# Sequence edits in a minibinder against 3-deoxy-manno-octulosonate cytidylyltransferase

The target is 3-deoxy-manno-octulosonate cytidylyltransferase from Synergistales.

Target sequence (possibly a single domain): MKTLIVIPARYASTRLPGKPLLRIAGVPLVVRVLRQAMRCTSVTDVLVAADDERIADVVRAEGGQVMLTPPDLPSGGDRVAFAAREYGPADIIFNIQVDDPLVGPDIVDPLTELLAPAECSLIP

Starting binder sequence: MIIEFEPKDIKEAKRKLKEIKEFFKDIDYKKYKSKFILSKGDEDYELEEDDEDIKFPEDSKHLYLEIEPEEN

The predicted pose of the binder on its target:
């Protein structure tokens, strides 16, 4: 079973340009969400899908995986779909925004277990 | 947070919906709500765990779970 977290990070957001690089308590939003996502032990990979090298540089400096995606994709959902297709098949895909407060092992790992195919759930 | 997965059929989808809503009762006393959305083409349908009237087309297997914090 493969579980993928994809974090779409668009520099040219219409609502708040450069949002993934905005800092809260000195830390960029994309780094904050990436750190929490990387703590999830049930997840196969965590991937930032960025439209701009400035975001990609910050992600790489943090030790995260980043994929540059076409900057003209119309939505975050389209960006996640693009990145997931390039990554390869996954059974569960988490689309997690850079400002998502829910990312972390307390939410993601139990949800991954609940969503997993019941094939390996043997009653001891 | 939006989560995409493919259940085997509508019965499994409803069972997982119930299990996930129970999970959120245990941890989300204060701050979270969730809804399940069945998408087919351009149409979205919100699933309830006890919804018996939903028509689940055979070729619609994609479920999206939307989880939102309560901002207030």
């Amino acid at each position: 079973m493969k579980t993928l977290i994809v974090i779409p990070a668009r520099y040219a957001s219409t609502r708040l340009p450069g949002k993934p690089l905005l800092r809260i308590a000195g830390v960029p939003l994309v780094v904050r969400v990436l750190r929490q996502a990387m703590r999830c032990t049930s997840v196969t990979d965590v991937l930032v899908a960025a439209d701009d090298e400035r975001i990609a540089d910050v992600v790489r400096a943090e030790g995260g995986q980043v994929m540059l995606t076409p900057p003209d994709l119309p939505s975050g959902g389209d960006r996640v779909a693009f990145a997931a297709r390039e990554y390869g098949p996954a059974d569960i895909i988490f689309n997690i925004q850079v400002d998502d407060p829910l990312v972390g092992p307390d939410i993601v790992d139990p949800l991954t277990e609940l969503l997993a195919p019941a094939e390996c759930s043997l009653i001891p | 947070m939006i989560i995409e997965f493919e259940p085997k059929d509508i019965k499994e989808a409803k069972r997982k919906l119930k299990e996930i809503k129970e999970f959120f009762k245990d941890i989300d006393y204060k701050k979270y709500k969730s809804k399940f959305i069945l998408s087919k083409g351009d149409e979205d349908y919100e699933l309830e765990e006890d919804d018996e009237d939903i028509k689940f087309p055979e070729d619609s297997k994609h479920l999206y779970l939307e989880i939102e914090p309560e901002e207030n």

All structures and binding outcomes described here are computed predictions, and none comes from measurement.

1. Judged against the starting binder, the Y29L/P69I variant's predicted hold on the target is firmer. In binder strand 4, Pro69 only grazes target Pro101, whereas Ile69 rests against target Leu102, and binder Glu71 now meets Pro101. Isoleucine plausibly suits both the strand and this nonpolar patch, but the loop edit, though without a stable target contact, may also contribute. The variant becomes the running best.

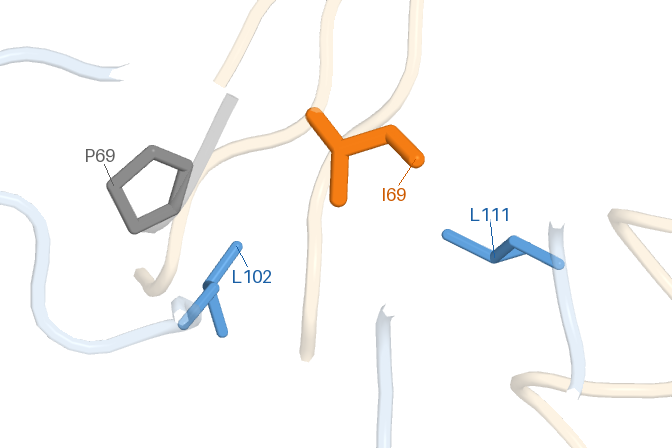
P69I near target Leu102 and Leu111, with the old binder overlaid on the new pose, the old side chain in gray, the new one in orange and target residues in blue. Each close-up shows one of several predicted models, with close polar atoms joined by dashes; some don't hold up in repeat predictions, and the text doesn't count them.

2. If the binder is given F23I, it is expected to bind the target far worse. Phe23, in binder helix 1, covers Pro110, Leu111 and Leu114 of a target helix. Ile23 keeps the leucines but loses Pro110, and a new contact between binder Glu19 and target Leu114 does not compensate. The broad ring probably spans this surface better than a short, branched side chain. The edit is dropped.

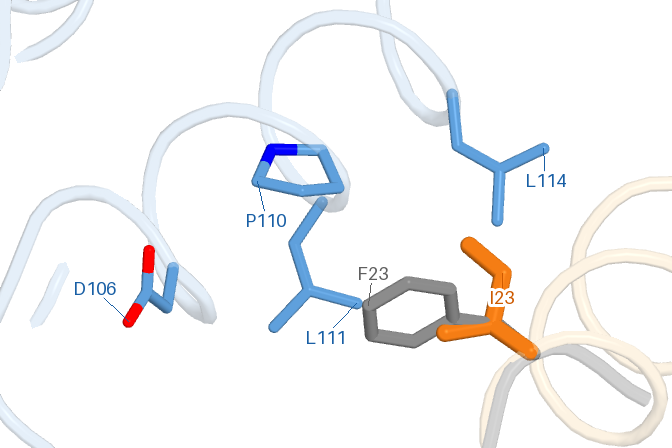
F23I beside target Asp106, Pro110, Leu111 and Leu114.

3. Upon I2L/F5L/I69Y, the complex is predicted to form much less readily. In binder strand 1, Leu2 keeps the backbone hydrogen bond to target Asn95 but loses the packing against it, while Leu5 retains target Ile92 and Leu115. Binder Tyr69 touches target Pro101 as well as Leu102, but binder Glu71 leaves Pro101 and binder Ile20 leaves target Leu111. No single edit can be blamed, and none is kept.

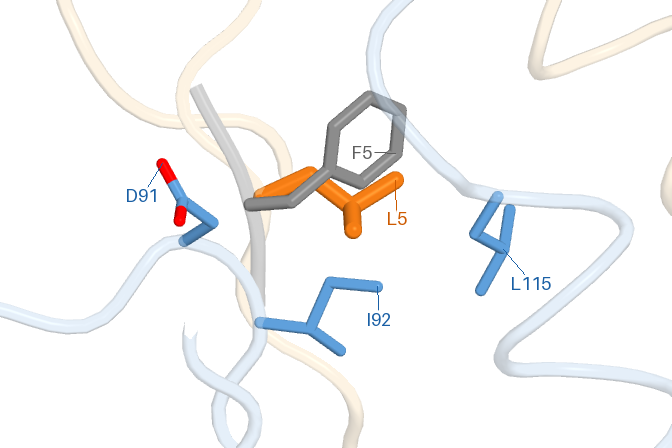
F5L beside target Asp91, Ile92 and Leu115.

4. Following P7V/E19A/I20V, predicted affinity rises sharply above that of the running best. Binder Val20 keeps target Leu111 and gives up Leu115, while binder Lys16 moves a hydrogen bond from the backbone of target Leu114 to that of Leu115. Binder loop position 7 still has no lasting contact, and Ala19, like Glu19, only brushes target Leu114. Helix 1 may sit more favorably, although these small changes do not explain so large a gain. All three edits are carried forward.

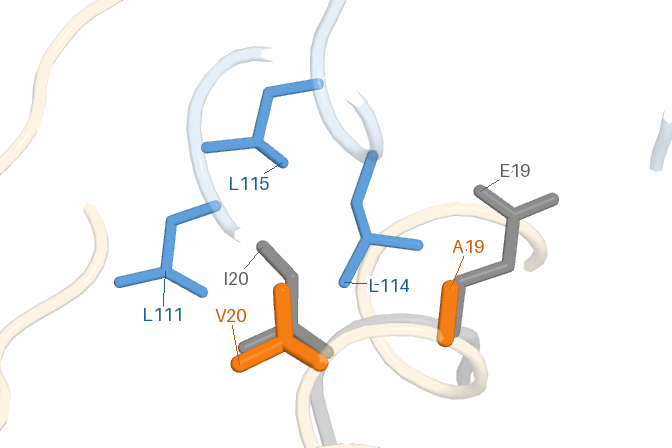
I20V and E19A beside target Leu111, Leu114 and Leu115.

5. Compared with the running best, the K16V/F24I/I69Y variant has a much looser modelled hold. Binder Lys16 donates hydrogen bonds to the backbone of target Leu115 and Ala116, at the end of the target helix. The valine side chain cannot do so and hardly reaches Leu115. Binder Ile24 loses target Leu111, which binder Tyr69 gains, and binder Ile67 loses target Leu115. The missing hydrogen bonds are a plausible cause, though not an isolated one. The variant is discarded.

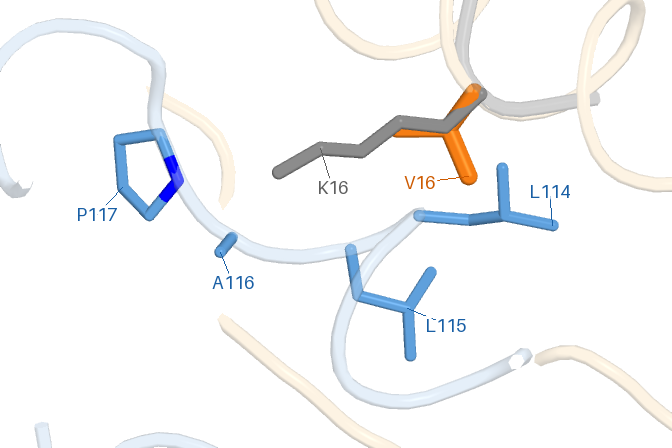
K16V beside target Leu114, Leu115, Ala116 and Pro117.

6. Given K11Q/A19G/F23L, the binder is predicted to bind far worse. Binder Leu23 holds target Pro110 and Leu111 but not Ile107 or Leu114, which Phe23 also reaches in the running best. The binder shifts, and its Met1 loses target Ile96. Binder positions 11 and 19 make little or no contact before or after. The smaller side chain at 23 may be responsible, as may the tendency of glycine to destabilize a helix. The running best is unchanged.

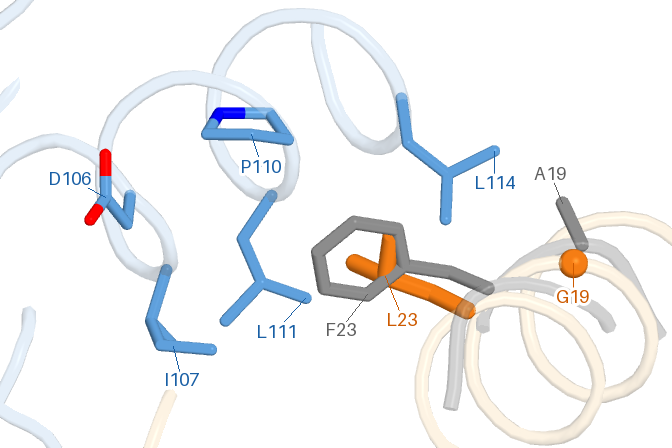
F23L and A19G beside target Asp106, Ile107, Pro110, Leu111 and Leu114.

7. With I3W/F23V, the complex is expected to form far less readily. The binder cannot be placed reliably, so its new contacts are unknown. In the running best, binder Ile3 lies against target Phe94 and Leu115. Tryptophan may be too bulky there, while valine at 23 probably covers too little of the target helix. Neither edit is kept.

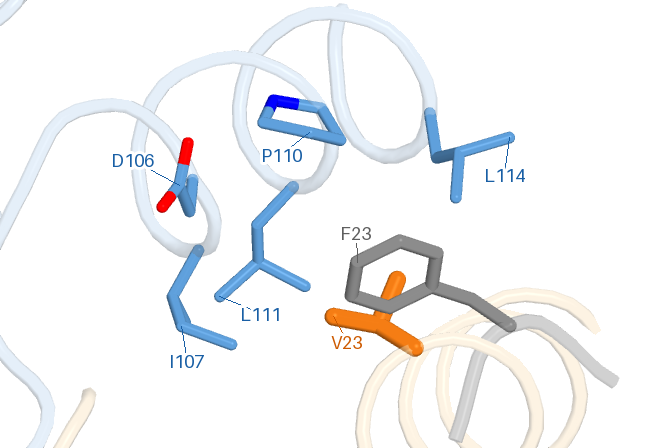
F23V with target Asp106, Ile107, Pro110, Leu111 and Leu114.

8. After M1Q/E4D/E70N, computed affinity falls steeply, and the binding geometry becomes uncertain. Binder Met1 had nestled among target Phe94, Ile96 and Leu102, a nonpolar site that probably suits glutamine poorly. Aspartate, a weak strand former, may also disturb the backbone pairing of binder position 4 with target Ile93. Binder Glu70 had no persistent contact to lose. The edits are dropped.

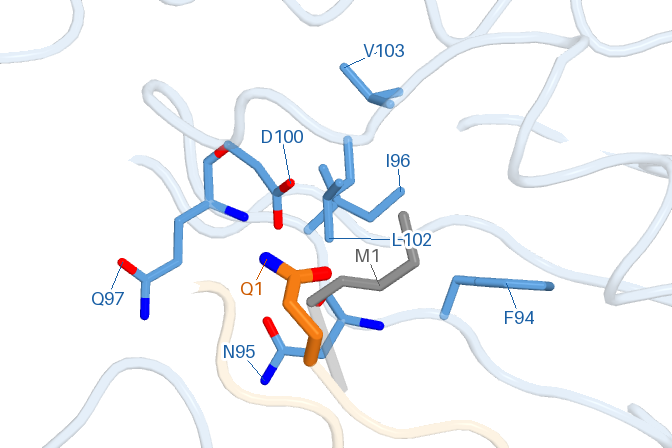
M1Q, with the variant overlaid on the earlier pose, among target residues including Phe94, Ile96, Asp100 and Leu102.

9. Relative to the running best, the M1F/F23Y variant's predicted hold is much looser. Binder Phe1 keeps the contacts of methionine and adds packing against target Asp100, Ile107 and Leu111. Binder Tyr23 gains a hydrogen bond to the backbone of target Asp106 but loses Ile107, and binder Ile69 leaves target Leu102. The larger residues may crowd the interface, or the hydroxyl may be costly to bury, but the contacts do not settle this. The variant is set aside.

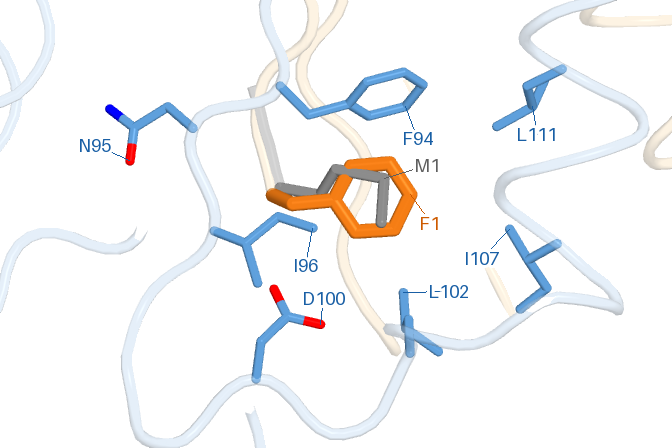
M1F among target residues including Phe94, Ile96, Leu102, Ile107 and Leu111.

10. If the binder receives I3L/F5I/E71D, it is expected to bind much worse. Binder Leu3 keeps target Phe94 but trades Leu115 for Leu111, and binder Ile5 still meets target Ile92 and Leu115. The shorter Asp71 of the binder scarcely reaches target Pro101. Each edit preserves nonpolar character or charge, which suggests that shape and reach matter at one or more of these sites. None is retained.

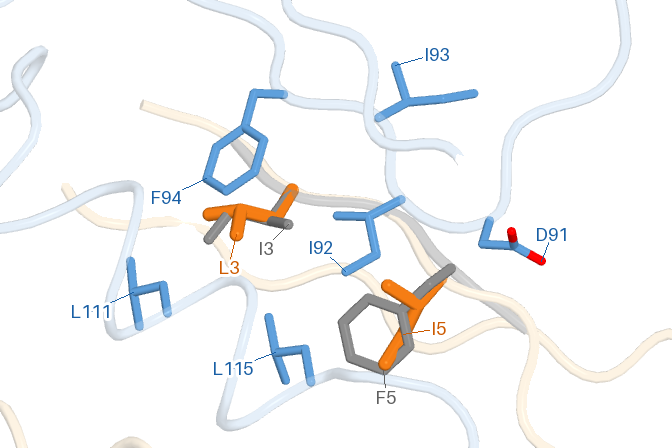
I3L and F5I beside target residues including Ile92, Phe94, Leu111 and Leu115.

11. Upon E4V/E70K, the modelled complex forms about as readily as that of the running best. Binder Val4 makes the same backbone hydrogen bond with target Ile93 as Glu4, and binder position 70 has no regular target partner with either charge. Pairing through the main chain probably explains why position 4 accepts valine, a good strand former. The edits are not adopted.

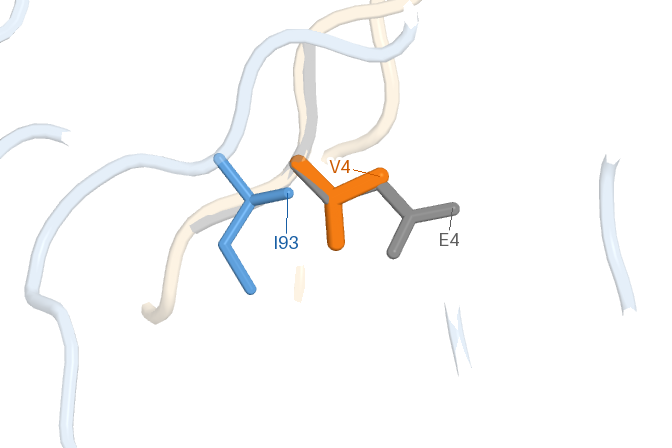
E4V beside target Ile93.

12. Following F5Y/V20A, predicted affinity decreases greatly, and no dependable model of the complex emerges. In the running best, binder Phe5 contacts target Ile92 and Leu115, and binder Val20 contacts target Leu111. A hydroxyl among these nonpolar residues could be unfavorable, as could a gap left by alanine. Both edits are dropped.

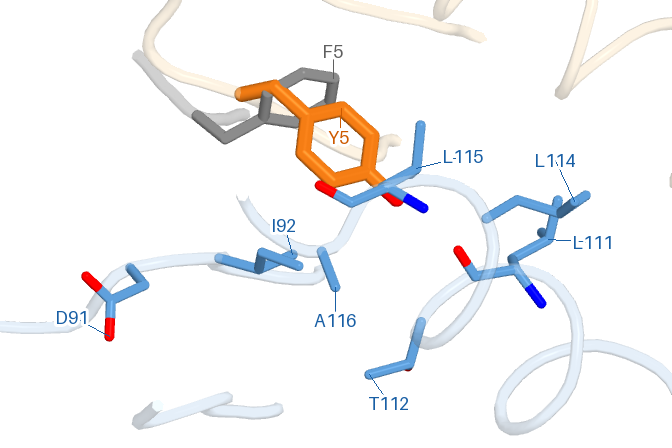
F5Y, with the variant overlaid on the earlier pose, near target residues including Ile92, Leu111 and Leu115.

13. Judged against the running best, the L63K variant's computed hold is looser. Neither residue at this binder loop position makes sustained contact with the target. Elsewhere, binder Ile3 and Ile67 lose target Leu115 and binder Tyr32 loses target Leu102, while binder Val20 and Glu71 pick up Leu115 and Leu102, respectively. The effect appears indirect, perhaps because the charge disturbs the binder's own packing. Leu63 stays.

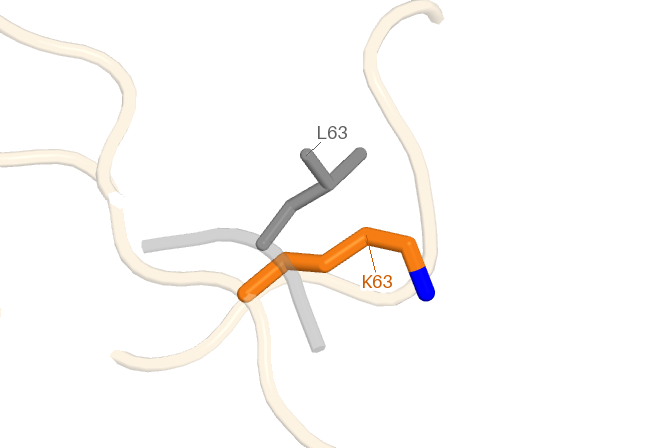
L63K, with no target residue near enough to be drawn.

14. Given E71L, the binder is predicted to bind the target worse. Binder Leu71 leaves target Pro101 for Leu102 and Val103. Binder Met1 and Tyr32 both lose target Leu102, with Met1 gaining Val103, and target Leu115 passes from binder Ile3 to Val20. The new leucine may displace existing packing more than it adds to it. The edit is not kept.

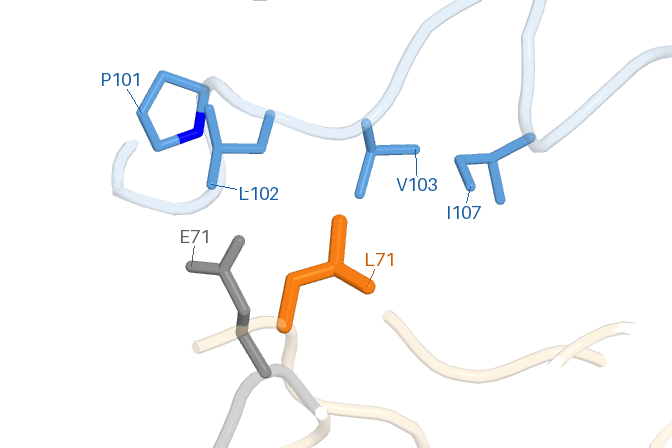
E71L beside target Pro101, Leu102, Val103 and Ile107.

15. With F24L, the complex is predicted to form more readily. Binder Phe24 touches target Leu111, whereas Leu24 has no consistent target contact. However, binder Met1 gains target Ile107 and binder Glu71 gains target Leu102. Removing the ring from this helix 1 position may let other residues settle closer to the target. The variant becomes the running best.

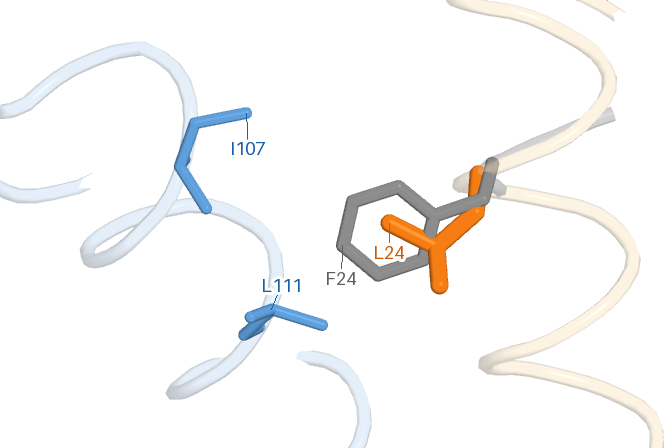
F24L near target Ile107 and Leu111.

16. After E22Q, predicted affinity stays at about the level of the running best. Position 22 of binder helix 1 does not engage the target steadily as either residue, so its charge seems to matter little. Binder Glu71 loses target Leu102 at no evident cost. The edit is not carried forward.

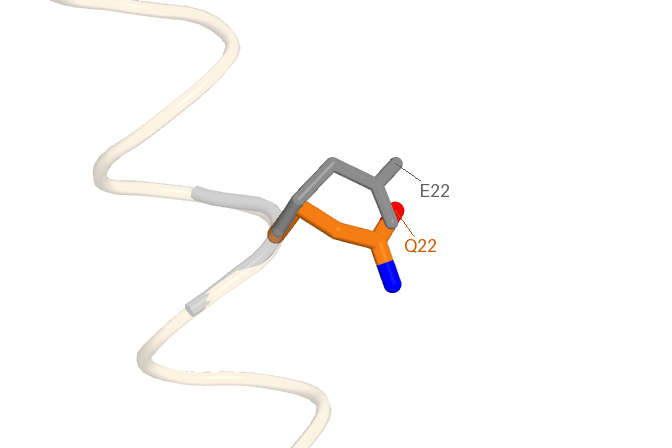
E22Q, with no target residue close enough to be shown.

The best design overall is variant 15, which carries P7V/E19A/I20V/F24L/Y29L/P69I. It is predicted to bind far better than the starting binder, and its interface is modelled with confidence.

Final binder sequence: MIIEFEVKDIKEAKRKLKAVKEFLKDIDLKKYKSKFILSKGDEDYELEEDDEDIKFPEDSKHLYLEIEIEEN

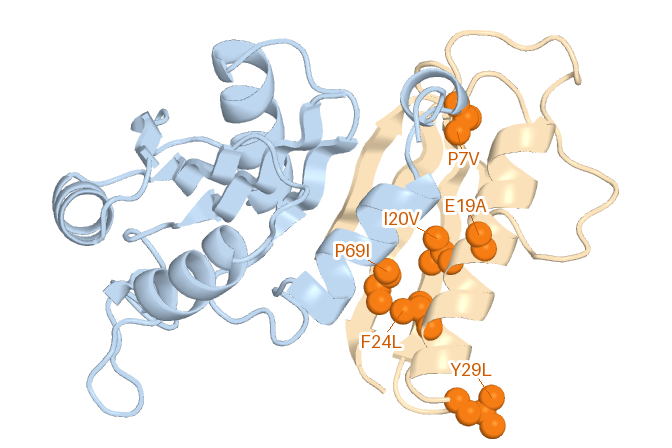
The whole final complex, with the target in pale blue, the binder in pale orange and side chains that differ from the start as orange spheres.

The predictions favor a binder that pairs a strand with the target's strand and covers the adjoining nonpolar surface. Binder positions 2 and 4 form backbone hydrogen bonds with target Asn95 and Ile93, and position 4 accepts glutamate or valine. Alongside them, the favored side chains are a flexible, nonpolar Met1 against target Phe94, Ile96, Leu102 and Ile107, a branched Ile3 against Phe94 and Leu115, and an aromatic Phe5 against Ile92 and Leu115.

In binder helix 1, the models favor the Phe23 ring across target Pro110, Leu111 and Leu114, a long hydrogen-bond donor such as Lys16 at the end of the target helix, and the modest aliphatic residues Val20 and Leu24. Binder Tyr32 and Ile69 cover target Leu102, binder Ile67 meets target Leu115, and binder Glu71 reaches target Pro101. Single edits support the preferences for binder Phe23, Leu24, Leu63 and Glu71, while the others rest on combined edits or contacts alone.

The predictions argue against isoleucine at binder position 23, lysine at 63 and leucine at 71. Less directly, they disfavor other replacements of Phe23, loss of Lys16, and polar, bulkier or reshaped side chains at positions 1, 3 and 5. Close fit appears to matter more to predicted binding than added hydrophobic bulk.